Substitutions in a nanobody directed at general stress protein 26

The target is general stress protein 26 from Bacteroidota, and the sequence used may represent one domain of it.

Target sequence: MSTKNLYNKEAIDKLKELVEDARFCMMSTILSGQTPLLARPMTVQEVDDEGTLWFFSSKDGDQEYKVNTNSDMQLFFSNTDKQEYLSIYGKATIHTDKETIEKHWSKMADGWFDGKNDPNITVIAIHPEDIKYWETKHGKWMSSALLLYSALTGDDEVNPGISGKLKI

Its site combines strand residues, including F24, R40 to T43, Q45 and F56 to S58, with helical residues around D60 and M108 and the loop stretches G111 to D114 and D118 to N120. The binder is a 117-residue nanobody with binding loops CDR1, CDR2 and CDR3, numbered sequentially rather than by an antibody scheme.

Starting binder: DVQLVESGGGVVQPGGSLRLSCVASGYIEGINGMGWYRQAPGKEREKVAHITSRGTTNYADSAKGRFTISRDESKNTVYLQMNSLRPEDTAAYYCRALDIELSMSYWGQGTLVTVSS

In silico complex, binder last:
């Protein structure tokens, strides 16, 4: 596994790529002394140009997972088809104002009950503080070909995997 | 996955009443709200009413005062009581469930309501 750290715009671009490929994550609060951690699946709506991840949630959702301002959060993304993974630690903020909801609103084919004016909709922003990623060097097809080549030739120097930090 | 099954549709005379039911099954713990939509022939599907997991209700203008949405204590069944029915209420009625955090919505197969003499 090769190590490649990315910084600033390149880190944000990689983050956007990996999040878009996975679309879903497991999101958990990090609370001292909590065993087991309580996690739930969430769909990311957007990664902005500052590297902030935006989610929709409900005021009336699972209250054990309800996010407070300044809550420590852990996110895990995986895309096993592309062999891409993310581990994100960050701080959550909750937004209930119409302006923020409207700014990050994505249209759905069928819409939500009252759309962007639904009083039960909140927006969660995750501000990353530590990001680790894993991917393949050459994409799934090329990595499979390189592994086959290594097996046939006995060349164990083939290493299709990359991991590192995304520093924003 | 969530499955929704509607029942209670039928044929009634103007001024009559019907009670629709929608039973949800599967992963219902993530459902933030449920509601009723309708689609008349040749028209777009429109919201009739919804109820959130906290019990907050909302009605389309065409339904206010005549229709009542409610749910059972288990929160897996939602009802639409339709009173003072009019011919323009004739439509296929669809149950919908929404999981906001997963950005998923689920639809039932529909139940037909016909209001005619």
């Amino acid at each position: 596994m090769s190590t490649k750290n990315l910084y600033n715009k390149e880190a944000i671009d990689k983050l956007k790529e990996l999040v878009e490929d996975a679309r879903f994550c497991m999101m958990s609060t990090i609370l001292s002394g909590q065993t087991p951690l309580l996690a739930r699946p969430m769909t990311v709506q957007e990664v902005d140009d500052e590297g902030t991840l935006w989610f929709f949630s409900s005021k009336d959702g699972d209250q054990e997972y309800k996010v407070n301002t300044n809550s420590d959060m852990q996110l895990f993304f995986s895309n096993t088809d592309k062999q891409e993974y993310l581990s994100i630690y960050g701080k959550a903020t909750i937004h209930t104002d119409k302006e923020t909801i409207e700014k990050h609103w994505s249209k759905m084919a069928d819409g939500w009950f009252d759309g962007k004016n639904d009083p039960n909709i909140t927006v969660i922003a995750i501000h990353p503080e530590d990001i680790k990623y894993w991917e393949t060097k050459h994409g799934k097809w090329m990595s499979s070909a390189l592994l086959l080549y290594s097996a046939l030739t006995g060349d164990d120097e083939v290493n299709p995997g990359i991991s590192g930090k995304l520093k924003i | 996955d969530v499955q929704l099954v509607e029942s209670g549709g039928g044929v009634v005379q103007p001024g009559g009443s019907l009670r629709l039911s929608c039973v949800a099954s599967g992963y219902i713990e993530g459902i933030n709200g449920m509601g009723w939509y309708r689609q008349a022939p040749g028209k777009e599907r429109e919201k009739v009413a919804h109820i959130t997991s906290r019990g907050t209700t909302n009605y389309a203008d065409s339904a206010k005062g005549r229709f009542t949405i409610s749910r059972d204590e288990s929160k897996n069944t939602v009802y639409l009581q339709m009173n003072s029915l009019r011919p323009e209420d004739t439509a296929a009625y669809y149950c919908r469930a929404l999981d906001i955090e997963l950005s998923m919505s689920y639809w039932g197969q529909g139940t037909l309501v016909t209001v005619s003499s």

All structures and binding effects here are computed, not measured, and may be mistaken. Each round alters the parent, meaning the best design so far, and is compared with it.

Round 1 substitutes T to Y at position 52 in CDR2, where the threonine only grazes target D60 and N120. No appreciable change in binding is predicted, and the parent stays. The tyrosine rests against target D118, a contact that seems to add little in this setting.

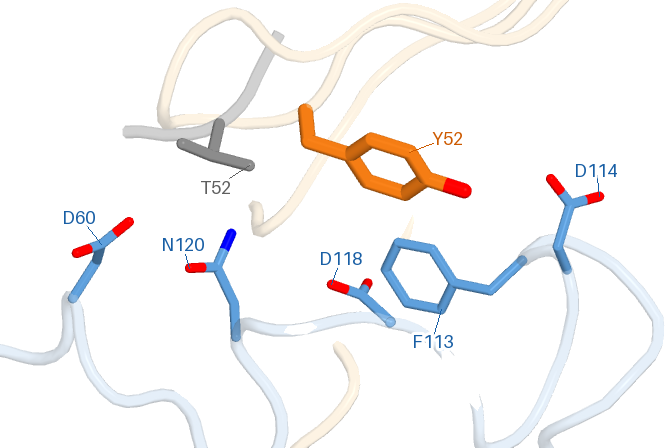
T to Y at binder position 52 near target D60, D114, D118 and N120, with the old side chain gray, the new one orange and target residues blue. These views use one predicted model apiece and draw its polar contacts as dashes; some don't hold up in repeat predictions, and the text doesn't count them.

Round 2 combines N to D at position 32 in CDR1 with S to F at position 103 in CDR3. The asparagine has no lasting contact, while the serine lies against target T43 and hydrogen bonds to Q45. The variant is expected to bind about as well as the parent and is not kept. The aspartate brushes target S58, and the phenylalanine spreads over T43, Q45, F56, M108 and A109. The added packing may only offset the lost hydrogen bond.

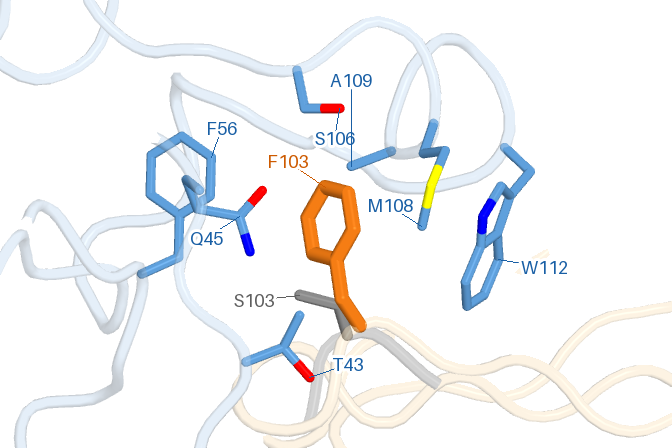
S to F at binder position 103, with target T43, Q45, F56, M108 and A109.

Round 3 pairs T to W at position 52 with L to I at position 102. The threonine is marginal to the interface, whereas the CDR3 leucine sits against target F24, P41 and M42 and hydrogen bonds through its backbone to T43. The pair is predicted to destabilize the complex and is dropped. No reliable binding geometry emerges, so the bulky tryptophan and the differently branched isoleucine are both possible causes.

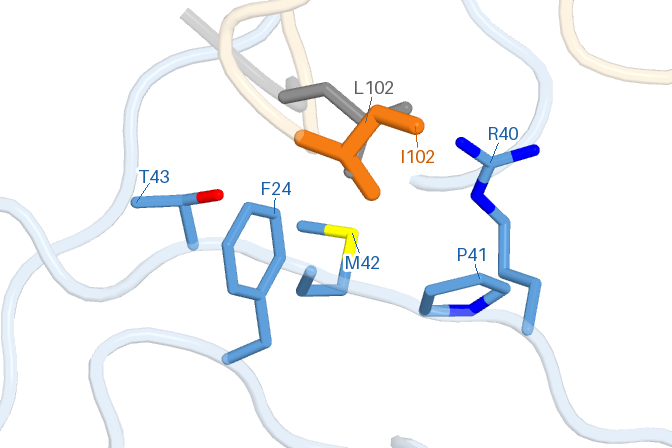
L to I at binder position 102, with target F24, P41, M42 and T43.

Round 4 makes G to T at position 33 and S to P at position 103. The CDR1 glycine lightly touches target F113, and the serine contacts T43 and Q45. A weaker binder is expected, so the parent remains. The variant cannot be placed with confidence. Proline lacks the serine hydroxyl and constrains the backbone, and threonine might crowd the glycine's space, but their effects cannot be separated.

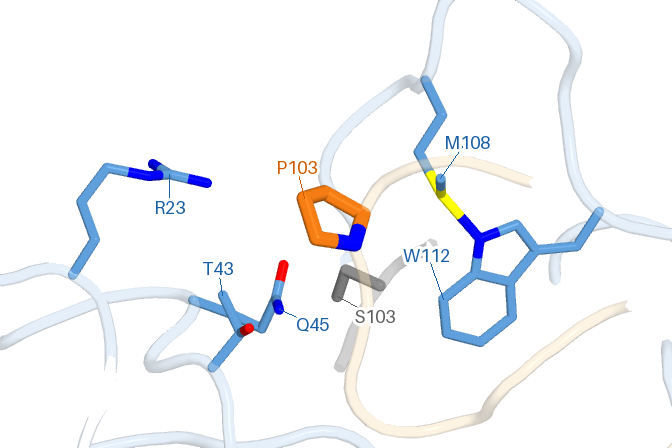
S to P at binder position 103 near target T43 and Q45, with the variant laid onto the parent's pose.

Round 5 changes R to K at position 54, where the CDR2 arginine leans on target D60. Predicted stability is essentially unchanged, and the arginine stays. Lysine keeps the contact and forms a salt bridge with D60, which may be worth little if water competes for both charges.

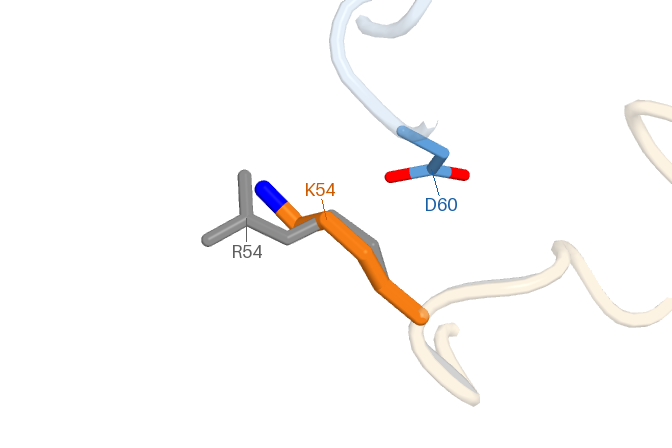
R to K at binder position 54, beside target D60.

Round 6 introduces L to N at position 98 and L to F at position 102, both in CDR3. The first leucine meets target W112 and F113, and the second F24, P41 and M42. This variant is expected to be a weaker binder and is discarded. Its placement is too uncertain to assign contacts. Asparagine may be too short and polar for the aromatic patch, or phenylalanine may fit poorly in the leucine's place.

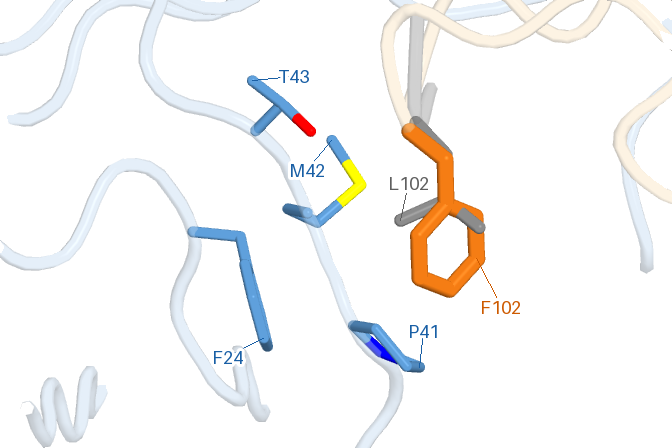
L to F at binder position 102, with target F24, P41, M42 and T43.

Round 7 substitutes E to H at position 101 in CDR3. The glutamate forms a salt bridge with target R40, contacts M42, hydrogen bonds to S57 and pairs backbone to backbone with T43. The predicted effect is neutral, and the parent is retained. Histidine preserves the backbone pairing and hydrogen bonds to target R40, S57 and S58, suggesting that polar contacts can stand in for the charge.

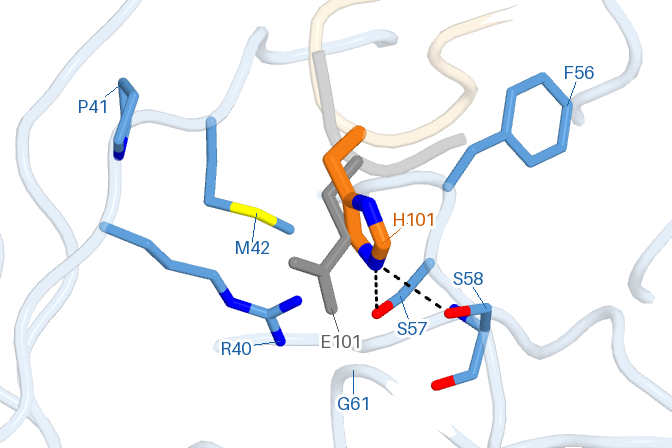
E to H at binder position 101, with target R40, M42, S57 and S58.

Round 8 makes T to M at position 52 and N to R at position 58, both in CDR2. The threonine skims target D60 and N120, and the asparagine skims D114. Binding is expected to be about the same, and neither is adopted. Methionine reaches target W112 and F113, and arginine forms a salt bridge with D114. However, the binder moves on the target and its framework K47 loses its own bridge to D114, so gains and losses plausibly cancel.

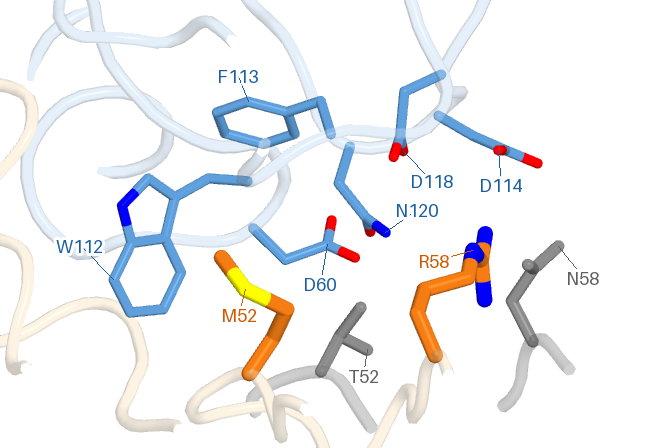
T to M at binder position 52 and N to R at position 58, with target W112, F113 and D114.

Round 9 combines N to D at position 32 with L to R at position 98. The asparagine makes no regular contact, and the leucine lies against target W112 and F113. Together they are predicted to stabilize the complex, and the variant becomes the parent. The aspartate contacts target S58, while the arginine stays against W112 and forms a salt bridge with D118. Arginine's long stem and charged tip appear to suit an aromatic residue near an acid, although neither substitution is isolated.

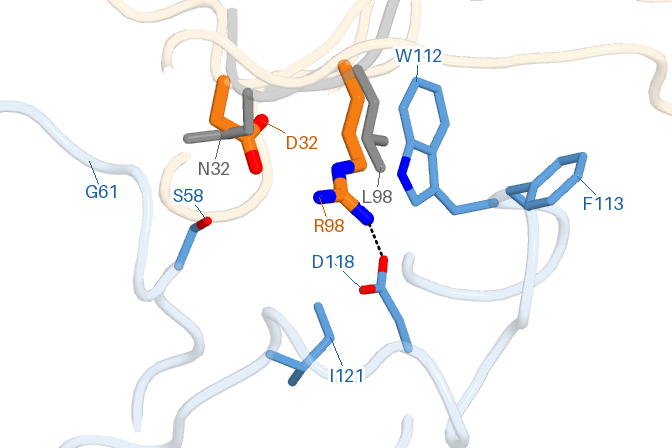
L to R at binder position 98 and N to D at position 32, with target S58, W112, F113 and D118.

Round 10 makes A to D at position 97 and S to Q at position 103. The CDR3 alanine has no persistent contact, and the serine engages target T43 and Q45. The variant is expected to be a weaker binder and is set aside. Glutamine keeps the serine's contacts and adds target W112, but the binder shifts and its D32 leaves target S58. The aspartate finds no partner and might disturb the base of the loop, though the contacts do not settle the cause.

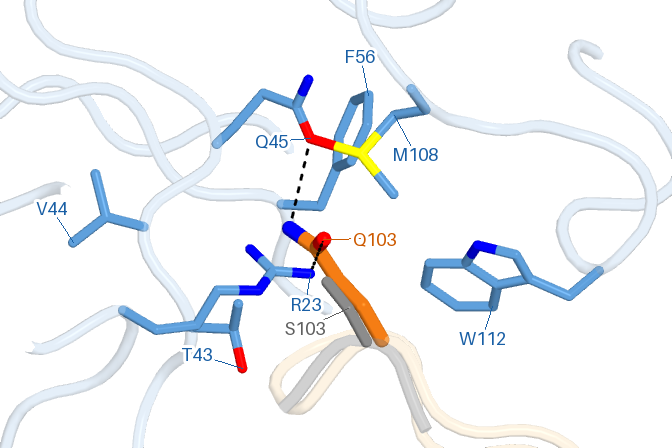
S to Q at binder position 103, with target T43, Q45 and W112.

Round 11 pairs T to Y at position 52 with R to I at position 54. In this parent the threonine hydrogen bonds to target D60, and the arginine contacts D60 and Q63. A stronger binder is expected, and both substitutions are carried forward. The tyrosine nestles among target W112, D114, D118, P119 and N120, hydrogen bonding to D114. The isoleucine covers D60, P119 and N120, and binder S53 hydrogen bonds to D60 and N120. Since tyrosine alone was neutral in round 1, the gain probably depends on the substitutions around it.

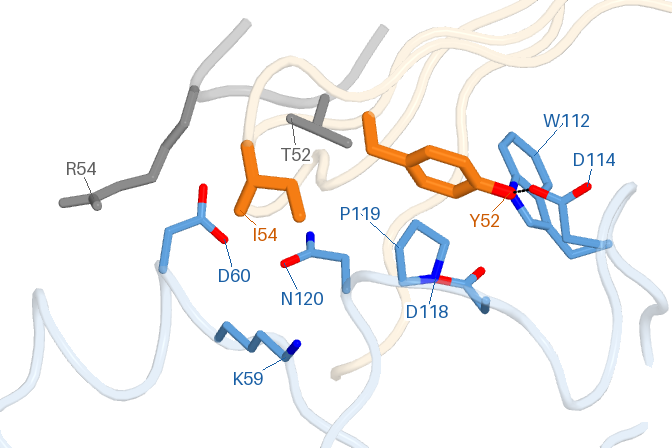
T to Y at binder position 52 and R to I at position 54, with target D60, D114, D118, P119 and N120.

Round 12 changes S to G at position 53 and R to V at position 98. The serine hydrogen bonds to target D60 and N120, and the arginine contacts W112 and I121 while bridging to D118. The pair is predicted to destabilize the complex greatly and is rejected. Glycine only brushes D60, valine retains just W112, and binder Y52 loses its hydrogen bond to D114. Removing polar anchors from both loops is the likely cause.

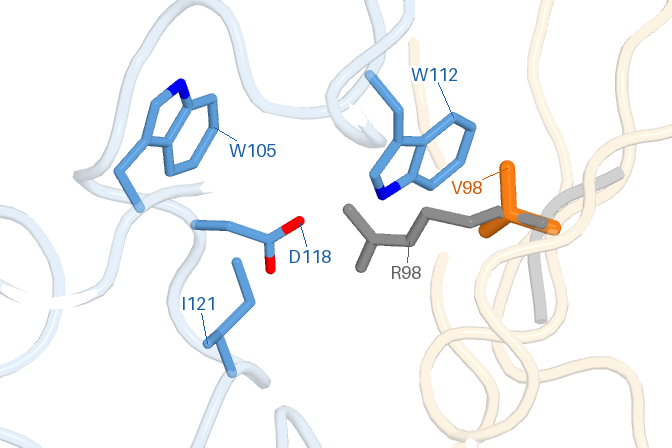
R to V at binder position 98, with target W112, D118 and I121.

Round 13 makes Y to R at position 52 and T to V at position 56. The tyrosine lies among target W112, D114 and D118 to N120, and the CDR2 threonine touches P119. The variant is expected to be a much weaker binder, and the parent stands. Arginine contacts target F113 and forms a salt bridge with D118, but valine loses P119 and binder S53 loses its hydrogen bonds. The new charge pair apparently cannot replace the fit of the whole loop.

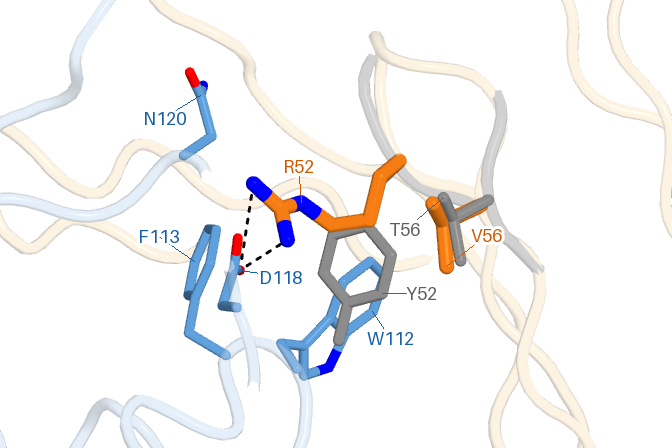
Y to R at binder position 52 and T to V at position 56 near target F113, D118 and N120, with the parent laid onto the new pose.

Round 14 combines Y to W at position 27 with Y to M at position 52. The first tyrosine, in CDR1, grazes target P41, while the second has its broad contact and hydrogen bond to D114. Strong destabilization is predicted, so both tyrosines stay. The tryptophan makes no lasting contact, methionine keeps only target D118, and binder D32 lies close to that like-charged residue. Loss of the ring and hydroxyl at position 52 is a plausible, though not isolated, cause.

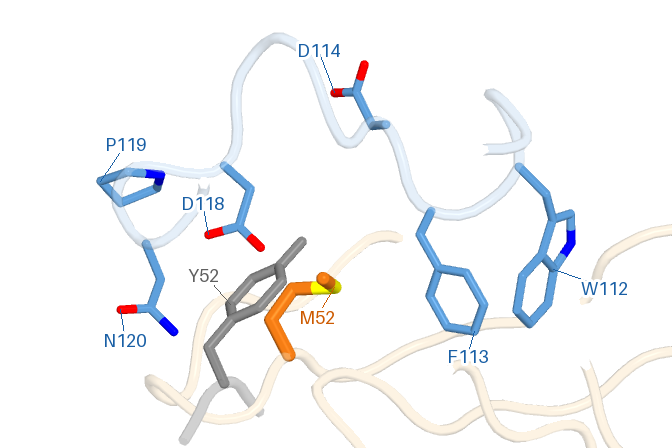
Y to M at binder position 52, with target W112, D114, D118, P119 and N120.

Round 15 substitutes I to K at position 54, where the isoleucine covers target D60, P119 and N120. Little change in binding is expected, and the parent is kept. Lysine gives up P119 and N120 but still contacts D60, with a backbone hydrogen bond to it. The isoleucine therefore seems replaceable, which points toward Y52 as the more important part of round 11.

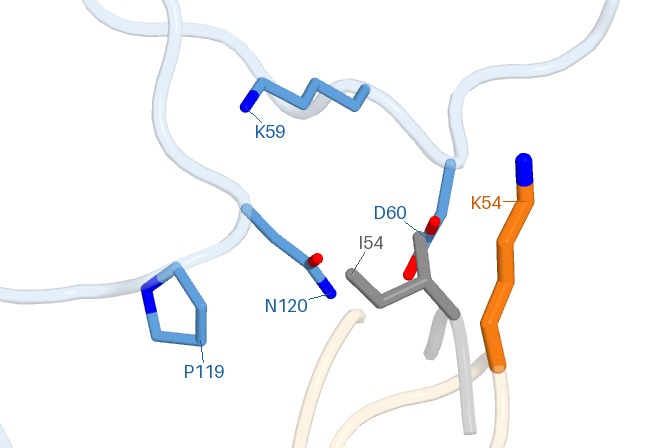
I to K at binder position 54, with target D60, P119 and N120.

Round 16 changes G to A at position 33, where the glycine now just reaches target W112. This is predicted to stabilize the complex, giving a new parent. Alanine sits against target F113. Its methyl group probably fills a small gap beside the ring and may also stiffen CDR1.

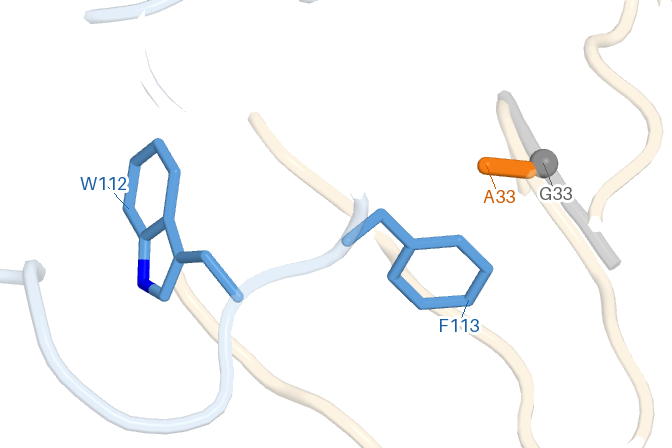
G to A at binder position 33, with target W112 and F113.

Round 17 makes N to S at position 58, where the asparagine now rests on target D114 and hydrogen bonds to it. The complex is predicted to be about equally stable, and the asparagine stays. Serine keeps the hydrogen bond, so a smaller polar side chain seems sufficient.

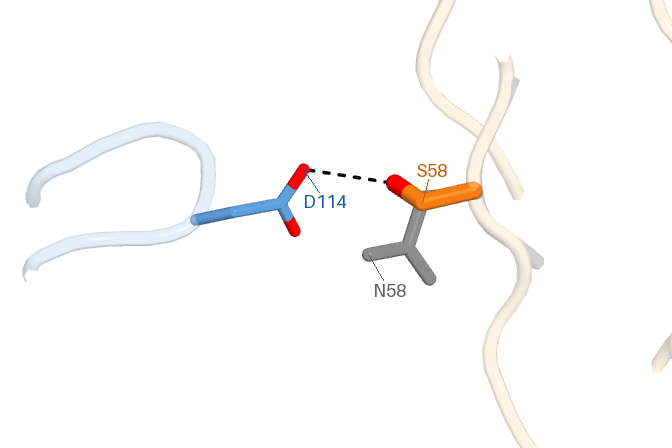
N to S at binder position 58, beside target D114.

Round 18 pairs I to T at position 28 with N to S at position 58. The CDR1 isoleucine has no sustained contact, and the asparagine bonds to target D114. No clear difference in binding is expected, and the parent is unchanged. Serine again holds D114, and the threonine stays off the target, consistent with a minor role for position 28.

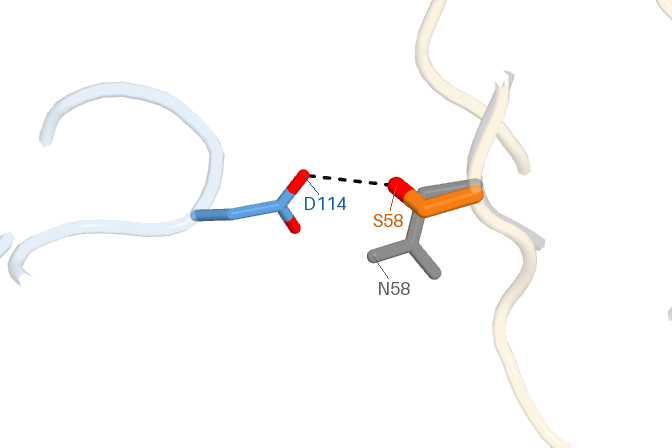
N to S at binder position 58 in the double variant, beside target D114.

The best design overall comes from round 16 and carries D32, A33, Y52, I54 and R98. It is expected to be a much stronger binder than the starting nanobody, although its modelled interface is only moderately confident.

Final binder: DVQLVESGGGVVQPGGSLRLSCVASGYIEGIDAMGWYRQAPGKEREKVAHIYSIGTTNYADSAKGRFTISRDESKNTVYLQMNSLRPEDTAAYYCRARDIELSMSYWGQGTLVTVSS

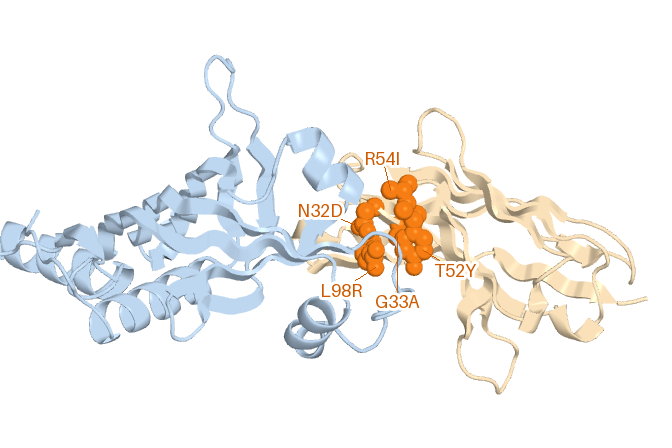
The final complex, with the target pale blue, the binder pale orange and side chains that differ from the start as orange spheres.

Against this target, the predictions favor a CDR3 that lies along the strands. Binder I100 meets target F56, S57, W112 and I121, and L102 meets F24, P41 and M42. Position 101 takes a polar partner for target R40 while pairing its backbone with T43, and serine at 103 serves Q45, with phenylalanine tolerated.

At the target's aromatic and acidic loops, the predictions favor side chains that both pack and make polar bonds. These are arginine at binder position 98, bridging to D118, and tyrosine at 52, bonding to D114 and D118. They are supported by serine at 53 for target D60 and N120 and a small alanine at 33 against F113. Positions 54 and 58 accept several residues.

The changes to avoid, each seen only within a pair, are removing Y52, S53 or R98 once that network is in place, replacing L102, and introducing proline at 103 or aspartate at 97. An extra salt bridge is not in itself enough to improve predicted binding, and new contacts appear to help most when they leave neighboring ones intact.